# Mutating a minibinder against a bacterial AAA family ATPase

The target is a bacterial ATPase of the AAA family, possibly a single domain of a larger protein. Its site is a mostly helical surface with adjoining loops, where many acidic side chains lie among a few nonpolar ones.

Target sequence: MIIVFNGPLGIGKSTLAEALSESIDSCVMLDGDHLVAANPPPADETEYLHATIALLVAHHRRFGYRHFVINHLWCTPEALADLRTRLLDVDADADMRCFLLTLPRAENLARIERRQGVRAIDETEFELQTVAEEREILSQATGGELGELFDVSAPPEELVATLLRRLEL

The starting binder has 67 residues and meets the site mainly through its first helix.

Starting sequence: RRRRRRRLSREQIELRAELIDLRRELRRHRKRHRHRHHHSHHHHHHFDRTYHEIVKQIKELRERIER

Modelled complex:
């Protein structure tokens, strides 16, 4: 199974992806934010990321891994559709589930503020502005185009248990 | 119902997606400079040309979004 977590900055995408992947036997976590961390940045980040994900999924499958948890931010249905197409080309029988992670605005901002601690105030302000932009575009989602809505207010252990039930794993 | 209040046009979505990509790249630049933070008092004046080009592009995109 391929499980995709989409969501804004500071919502805990990678933390949940790691926790879920550790609860699934024969599972690989792929952090999309790490996979695009190239210097200089690629000219087409989306194409670079999706080609890299497809390459890694094919690679890990050859080594006997069957499940994947992949996290990143996808702002448009076309971007997610491209990813889906590339992954189906790797495995035509892949069962792919995408979740759009949600959290009330105030709690999302509070999580970012708690992370900053004694860090520079201008860094906190930058991240709060970034989250506002990301939440605005993600709020345009209709009919699950950016993923099935999944509220992440609960503790990680409870979220993992809920996901395992919904995925029938 | 007015699309401008809650539902963005395709054009607006594309502009905002581009803005988000630039902000994420800017965030990576800020992390690299913070990693070398022994010179933190100079980070506002010592960001490289690429950083300032991204800031300029973000500003131009925001103007187009708000038009």
């Amino acid at each position: 199974m391929i499980i995709v977590f989409n969501g804004p900055l500071g919502i805990g995408k990678s933390t949940l992806a790691e926790a879920l992947s550790e609860s699934i036997d024969s599972c690989v976590m792929l952090d999309g934010d790490h996979l695009v961390a190239a210097n200089p940045p690629p000219a087409d980040e989306t194409e670079y990321l999706h080609a890299t994900i497809a390459l890694l999924v094919a690679h890990h499958r050859r080594f006997g891994y069957r499940h994947f948890v992949i996290n990143h931010l996808w702002c448009t249905p076309e971007a997610l559709a491209d990813l889906r197409t590339r992954l189906l080309d790797v495995d035509a029988d892949a069962d792919m589930r995408c979740f759009l992670l949600t959290l009330p605005r105030a709690e999302n901002l509070a999580r970012i503020e708690r992370r900053q601690g004694v860090r520079a105030i201008d860094e906190t302000e930058f991240e709060l502005q970034t989250v506002a932009e990301e939440r605005e575009i993600l709020s345009q989602a209709t009919g699950g185009e950016l993923g099935e809505l999944f509220d992440v207010s609960a503790p990680p252990e409870e979220l993992v248990a809920t996901l395992l039930r919904r995925l029938e794993l | 119902r007015r699309r401008r209040r809650r539902r963005l046009s395709r054009e607006q979505i594309e502009l905002r997606a581009e803005l988000i990509d630039l902000r994420r790249e800017l965030r990576r630049h800020r992390k690299r400079h913070r990693h070398r933070h022994h010179h933190s008092h100079h980070h506002h004046h010592h960001f490289d040309r690429t950083y300032h080009e991204i800031v300029k592009q973000i500003k131009e995109l925001r103007e187009r979004i708000e038009r």

All structures and binding effects here, however plausible, are computed rather than measured. Mutations are always in the binder, and each variant is compared with the reference, the best design up to that point.

## 1. Ile20Val + Arg30Asn

With Ile20Val + Arg30Asn, predicted binding goes down sharply. In the reference, Ile20 in the first helix rests against target Cys75, Glu133, Glu134 and Ile137. Further along, Arg30 forms salt bridges to target Asp122 and Glu123 and touches Phe126. The variant cannot be placed reliably, so its contacts are unknown. Shortening one side chain and neutralizing the other may loosen the helix at separate points. Neither mutation is kept.

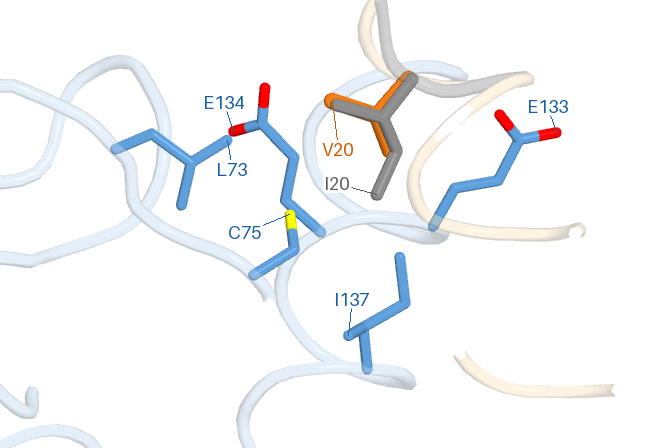
Ile20Val near target Leu73, Cys75, Glu133, Glu134 and Ile137, with the old side chain gray, the new one orange and target residues blue. Here and below, any dashes link polar atoms that lie close in one sampled model; a bond that most other predictions lack is treated as absent in the text.

## 2. Ala17Met

If Ala17Met is made, the binder is expected to bind worse. Ala17, in the first helix, only grazes target Cys75, Thr76 and Ile137, whereas methionine packs against them. However, binder Ile20 loses Cys75, and binder Arg23 loses its hydrogen bonds to target Thr130 and the Phe126 backbone. Pressing into this patch may displace the neighboring contacts. Alanine stays.

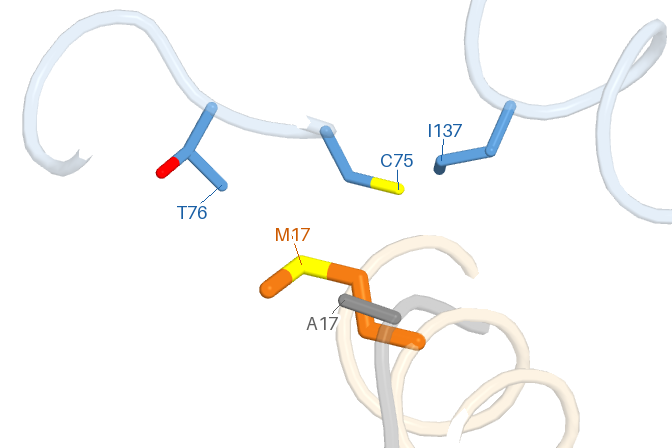
Ala17Met beside target Cys75, Thr76 and Ile137.

## 3. Ile13Val + Arg34Val

As a result of Ile13Val + Arg34Val, predicted affinity decreases. Valine at 13, early in the first helix, still meets target Ile137, though with a smaller side chain. At the far end, Val34 gives up the salt bridge to target Glu123, while also removing a positive charge from near target Arg119. Either reduced packing or the missing bridge could be responsible. The pair is dropped.

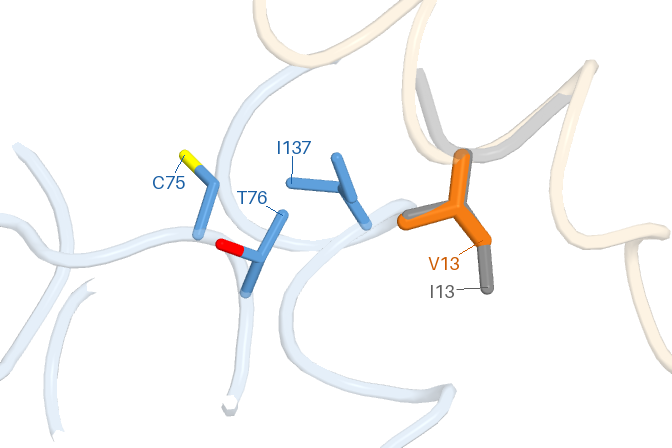
Ile13Val with target Cys75, Thr76 and Ile137.

## 4. Glu25Gln

Relative to the reference, Glu25Gln is predicted to favor complex formation. Glu25, midway along the first helix, lies against target Pro41. Glutamine keeps that contact, and also touches and hydrogen-bonds to target Glu45. Replacing a carboxylate with a neutral amide probably eases repulsion from this acidic surface, enough to outweigh the loss of binder Arg24's hydrogen bond to target His72. This variant becomes the reference.

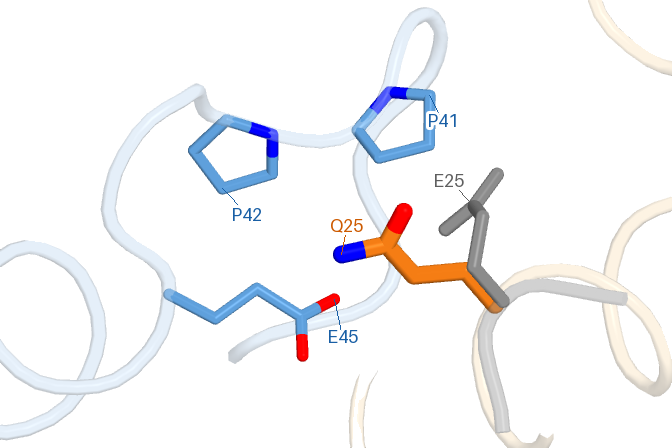
Glu25Gln near target Pro41, Pro42 and Glu45.

## 5. Gln25Ile

Gln25Ile against the reference: predicted binding is about equivalent. Isoleucine packs against target Pro41 and Glu45 as glutamine does, but cannot form the hydrogen bond. This suggests that the earlier gain owes more to removing the negative charge than to that particular bond. Gln25 is retained.

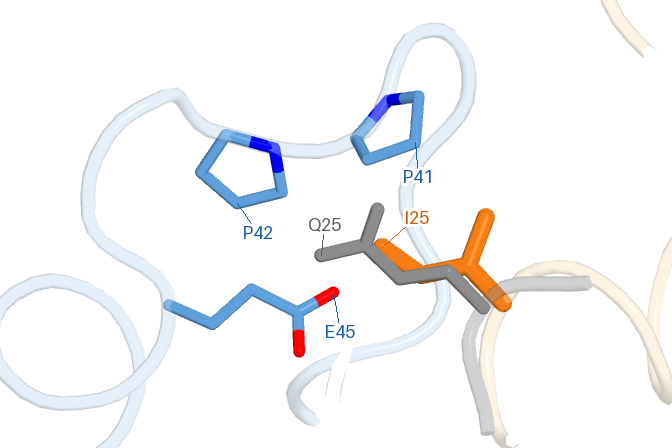
Gln25Ile near target Pro41, Pro42 and Glu45.

## 6. Arg10Met + Arg23Ala

With Arg10Met + Arg23Ala, modelled binding falls a long way. Met10, at the start of the first helix, loses the salt bridge to target Glu78. Arg23 reaches across target Phe126 and Gln129, hydrogen-bonds to Thr130 and the Phe126 backbone, and pairs with Glu133. Alanine keeps only packing against Phe126.

Nearby contacts rearrange too: binder Leu19 and Arg62 gain packing, while Ile20, Gln25 and Arg27 lose some. The stripped network at 23 is the likelier cause, although the mutations are not separated. Both are discarded.

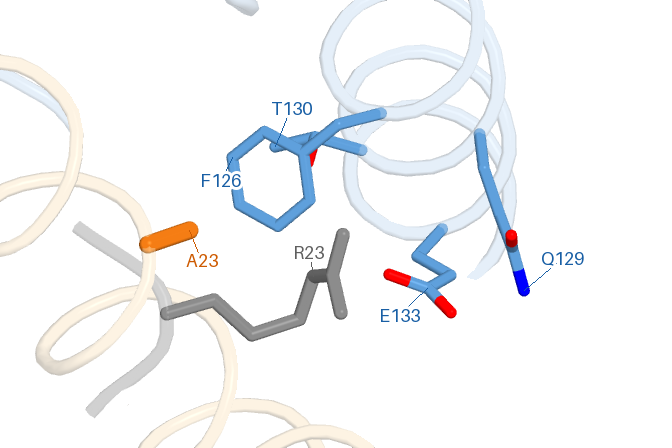
Arg23Ala with target Phe126, Gln129, Thr130 and Glu133.

## 7. Ile54Met

If Ile54Met is made, the binder should bind about equally well, according to the prediction. Position 54 is in the second helix, and either side chain just brushes target Pro41. Exchanging nonpolar residues at the fringe apparently changes little. Ile54 stays.

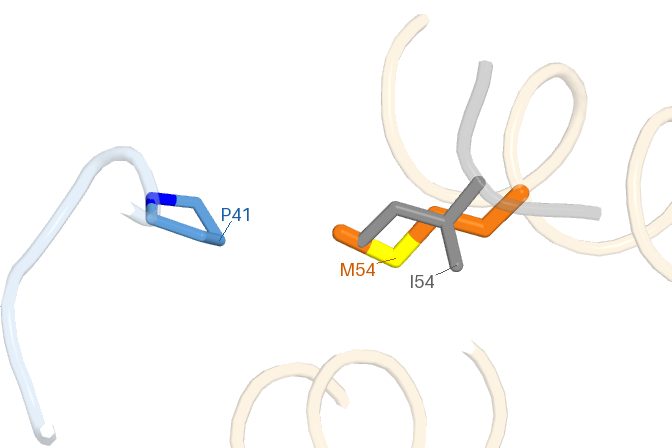
Ile54Met beside target Pro41.

## 8. His45Arg

With His45Arg, computed affinity roughly holds. Binder His45 sits in the loop between the helices, without lasting contact with the target. Arginine reaches target Asp122 to form a salt bridge, and binder Arg24 regains its hydrogen bond to target His72. An exposed bridge from a flexible loop may barely repay the cost of ordering the side chain. The reference is unchanged.

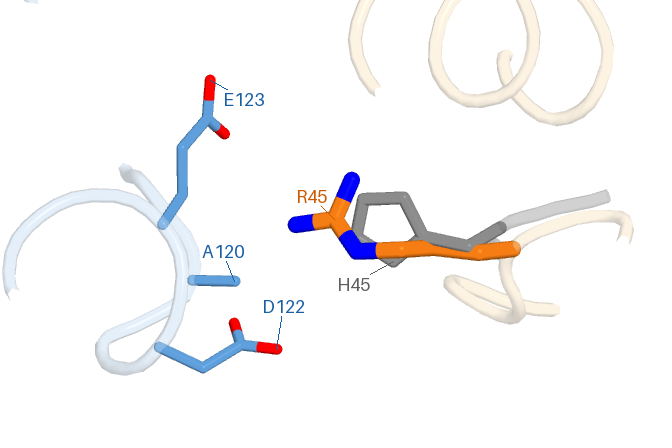
His45Arg near target Ala120, Asp122 and Glu123.

## 9. Asp21Ile + Arg23Lys

Relative to the reference, Asp21Ile + Arg23Lys seems, in the model, to favor complex formation. Asp21 places a negative charge close to target Glu45, whereas isoleucine packs against that residue. Lys23 lets go of target Gln129 and the backbone hydrogen bond to Phe126. It still packs on Phe126, hydrogen-bonds to Thr130 and pairs with Glu133, and it adds packing on Thr130.

Elsewhere, binder Arg28 gains target Val36, while binder Ile20 and Gln25 lose some packing. Relief of repulsion near Glu45 would echo the result at position 25, but the credit belongs to the pair. Both mutations carry forward.

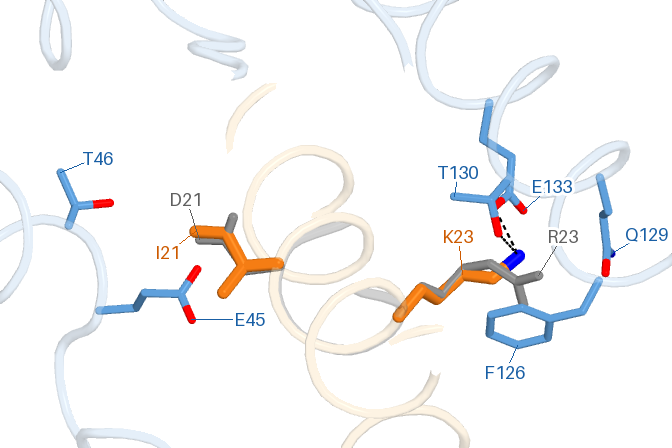
Asp21Ile + Arg23Lys with target Glu45, Thr46, Phe126, Gln129, Thr130 and Glu133.

## 10. Ala17Arg + Arg27Gln

Ala17Arg + Arg27Gln against the reference: about the same in predicted binding. Arg17 touches target Cys75 and extends to hydrogen-bond with Thr46, so a long side chain can be accommodated here. In the same helix, Gln27 trades a salt bridge to target Glu127 for a hydrogen bond. It keeps Phe126, loses packing on Leu9 and Glu127, and removes a like charge near target Arg115. Gains and losses may cancel. Neither mutation is adopted.

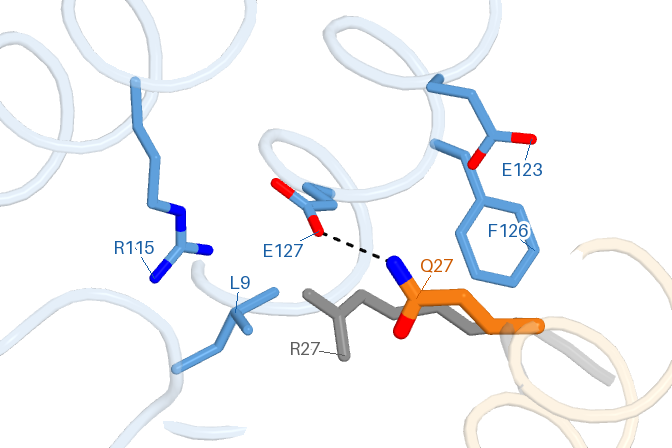
Arg27Gln among target Leu9, Arg115, Glu123, Phe126 and Glu127.

## 11. Ile13Met + Leu26Tyr

What happens to predicted binding with Ile13Met + Leu26Tyr is that it drops. Met13 meets target Ile137 and Gln140, as isoleucine does, and Tyr26 replaces leucine against target Phe126. The visible change is at binder Arg24, which leaves target Asp33, Glu134 and nearby Lys13 to pair with Glu45. The new shapes may shift the helix, but contacts at the mutated positions do not explain the decline. The reference stands.

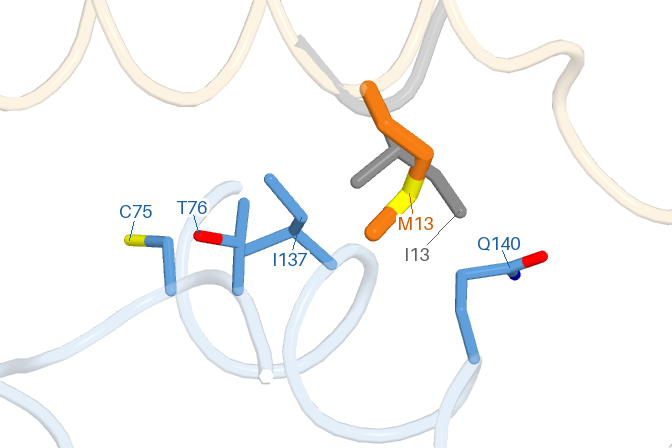
Ile13Met with target Cys75, Thr76, Ile137 and Gln140.

## 12. Arg24Asn + Arg62Tyr

If Arg24Asn + Arg62Tyr is made, the binder is predicted to bind better. Arg24 forms salt bridges to target Asp33 and Glu134, but lies near the like-charged target Lys13. The shorter, neutral asparagine hydrogen-bonds to Glu134. In the second helix, Tyr62 replaces a salt bridge to target Glu133 with a hydrogen bond and packing.

Binder Arg30 gains packing on target Glu123, while binder Arg27 loses Phe126 and its bridge to Glu127, and Arg28 loses Val36. Less repulsion and a closer fit may outweigh the lost ion pairs, though each mutation's share is unknown. This variant becomes the reference.

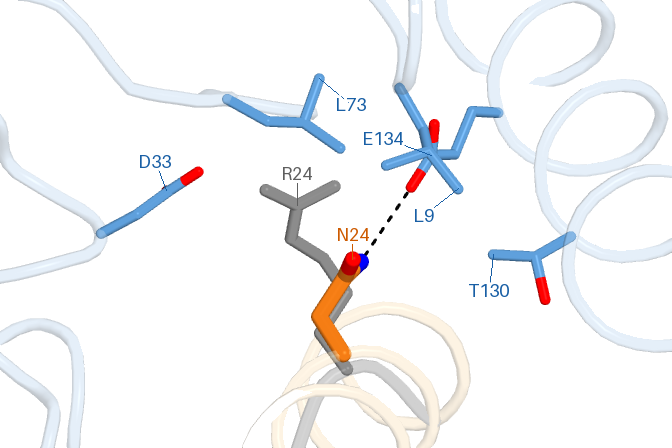
Arg24Asn among target Leu9, Asp33, Leu73, Thr130 and Glu134.

## 13. Arg10Gln + Arg34Asn

With Arg10Gln + Arg34Asn, expected affinity is essentially maintained. In this reference Arg10 only skims target Glu78, as does glutamine. Asn34 gives up the salt bridge to target Glu123 and retains a faint contact. These charges at the ends of the first helix appear dispensable here, which hints that Ile13Val contributes to the decline in variant 3. Both arginines remain.

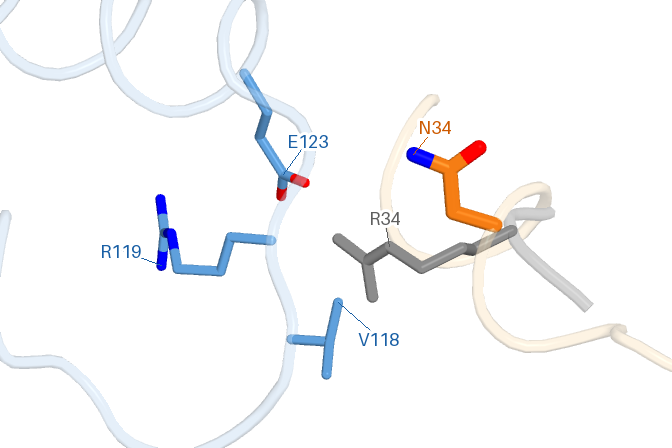
Arg34Asn near target Val118, Arg119 and Glu123.

## 14. Leu8Met + Arg10Pro

Relative to the reference, Leu8Met + Arg10Pro leaves predicted complex formation largely unaffected. Met8, in the leading loop, keeps the packing and backbone hydrogen bond with target Gln140 and adds contact with Glu136. Pro10 loses a marginal contact with target Glu78. Proline is often tolerated in a helix's first turn, which may explain the lack of a net penalty. The pair is set aside.

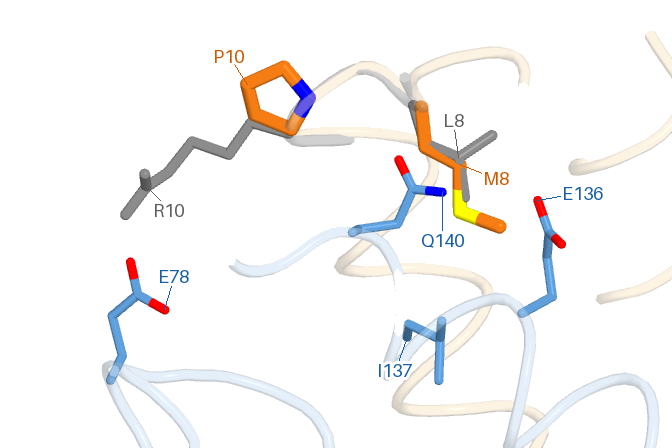
Leu8Met + Arg10Pro with target Glu78, Glu136, Ile137 and Gln140.

## 15. His46Asn

His46Asn against the reference: computed binding is roughly equivalent. Neither side chain at this position in the connecting loop makes persistent contact with the target, so there is probably little to gain or lose. His46 stays.

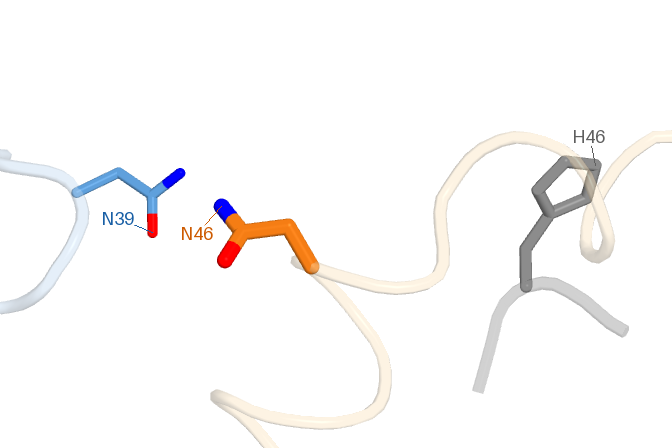
His46Asn near target Asn39, with the old binder laid onto the new pose.

## 16. Arg7Pro

With Arg7Pro, predicted binding stays about where it is. Both residues make only glancing contact with target Gln140 from the leading loop. Neighboring binder Arg6 loses its backbone hydrogen bond to Gln140, which suggests that this peripheral bond contributes little. Arg7 is retained.

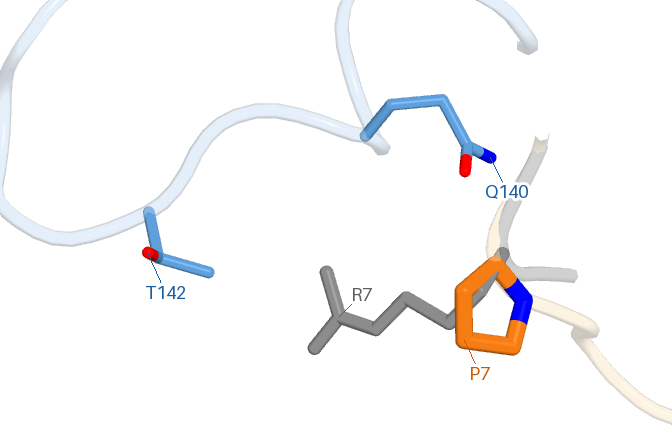
Arg7Pro near target Gln140 and Thr142.

## 17. Arg16Glu + Ala17Asn

If Arg16Glu + Ala17Asn is made, the binder is expected to bind less well. Arg16 lightly touches target Glu136 and Ile137, while glutamate brushes only Ile137 and brings negative charge toward an acidic helix. Asn17 packs against target Cys75 and Thr76, which alanine only grazes.

Binder Lys23 loses its hydrogen bond to target Thr130, and Tyr62 loses packing on target Glu133, although binder Lys23 and Arg28 gain packing elsewhere. As with Met17, pressing on Thr76 accompanies a disturbance at position 23, but the charge reversal could also be responsible. Neither mutation is kept.

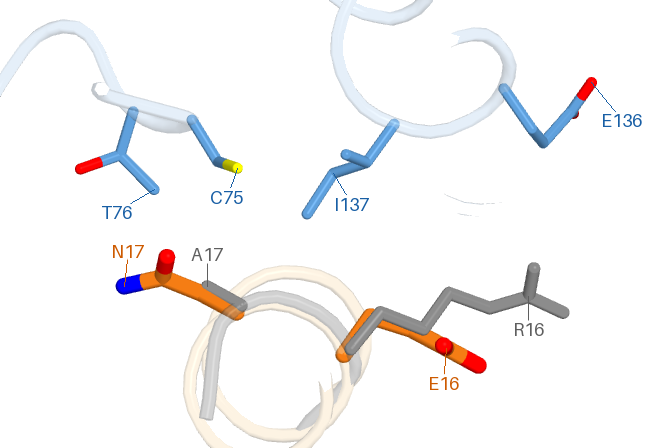
Arg16Glu + Ala17Asn with target Cys75, Thr76, Glu136 and Ile137.

## The resulting design and the target's preferences

The best design overall is variant 12, carrying Asp21Ile + Arg23Lys + Arg24Asn + Glu25Gln + Arg62Tyr. Its predicted binding is far better than that of the starting design, and its interface is modelled with confidence.

Final sequence: RRRRRRRLSREQIELRAELIILKNQLRRHRKRHRHRHHHSHHHHHHFDRTYHEIVKQIKELYERIER

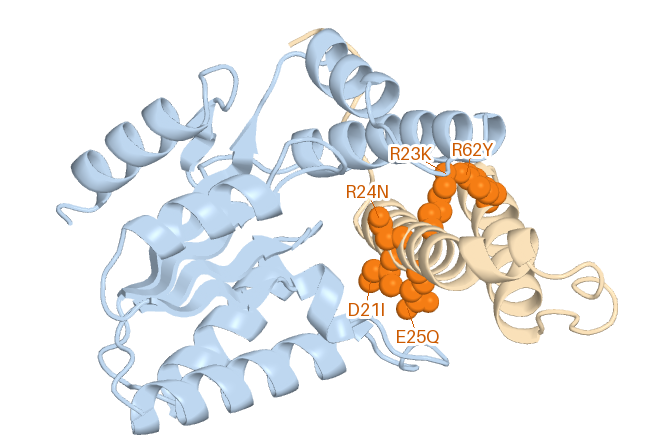
The whole final complex, with the target pale blue, the binder pale orange and side chains that differ from the start as orange spheres.

The predictions favor an interface carried by the first helix. Binder Ile13 and Ile20 cover the patch around target Ile137 and Cys75, and Leu26 meets target Phe126. Position 23 appears to need a long, positive side chain that reaches target Thr130 and Glu133, while Arg30 pairs with target Asp122. Variants that shorten or reshape these residues fare worse, apart from the one carrying Lys23, though all involve paired mutations.

Near target Glu45, the predictions favor uncharged residues: isoleucine at binder position 21, and glutamine or isoleucine at 25, with Arg28 supplying a salt bridge. Neutral hydrogen-bonding residues, Asn24 and Tyr62 together, suit target Glu134 and Glu133, so an acidic site need not be met with arginine everywhere.

The predictions argue against carboxylates facing target Glu45, and against side chains at binder position 17 that press on target Thr76. Extra contacts from the binder's loops bring no clear predicted benefit.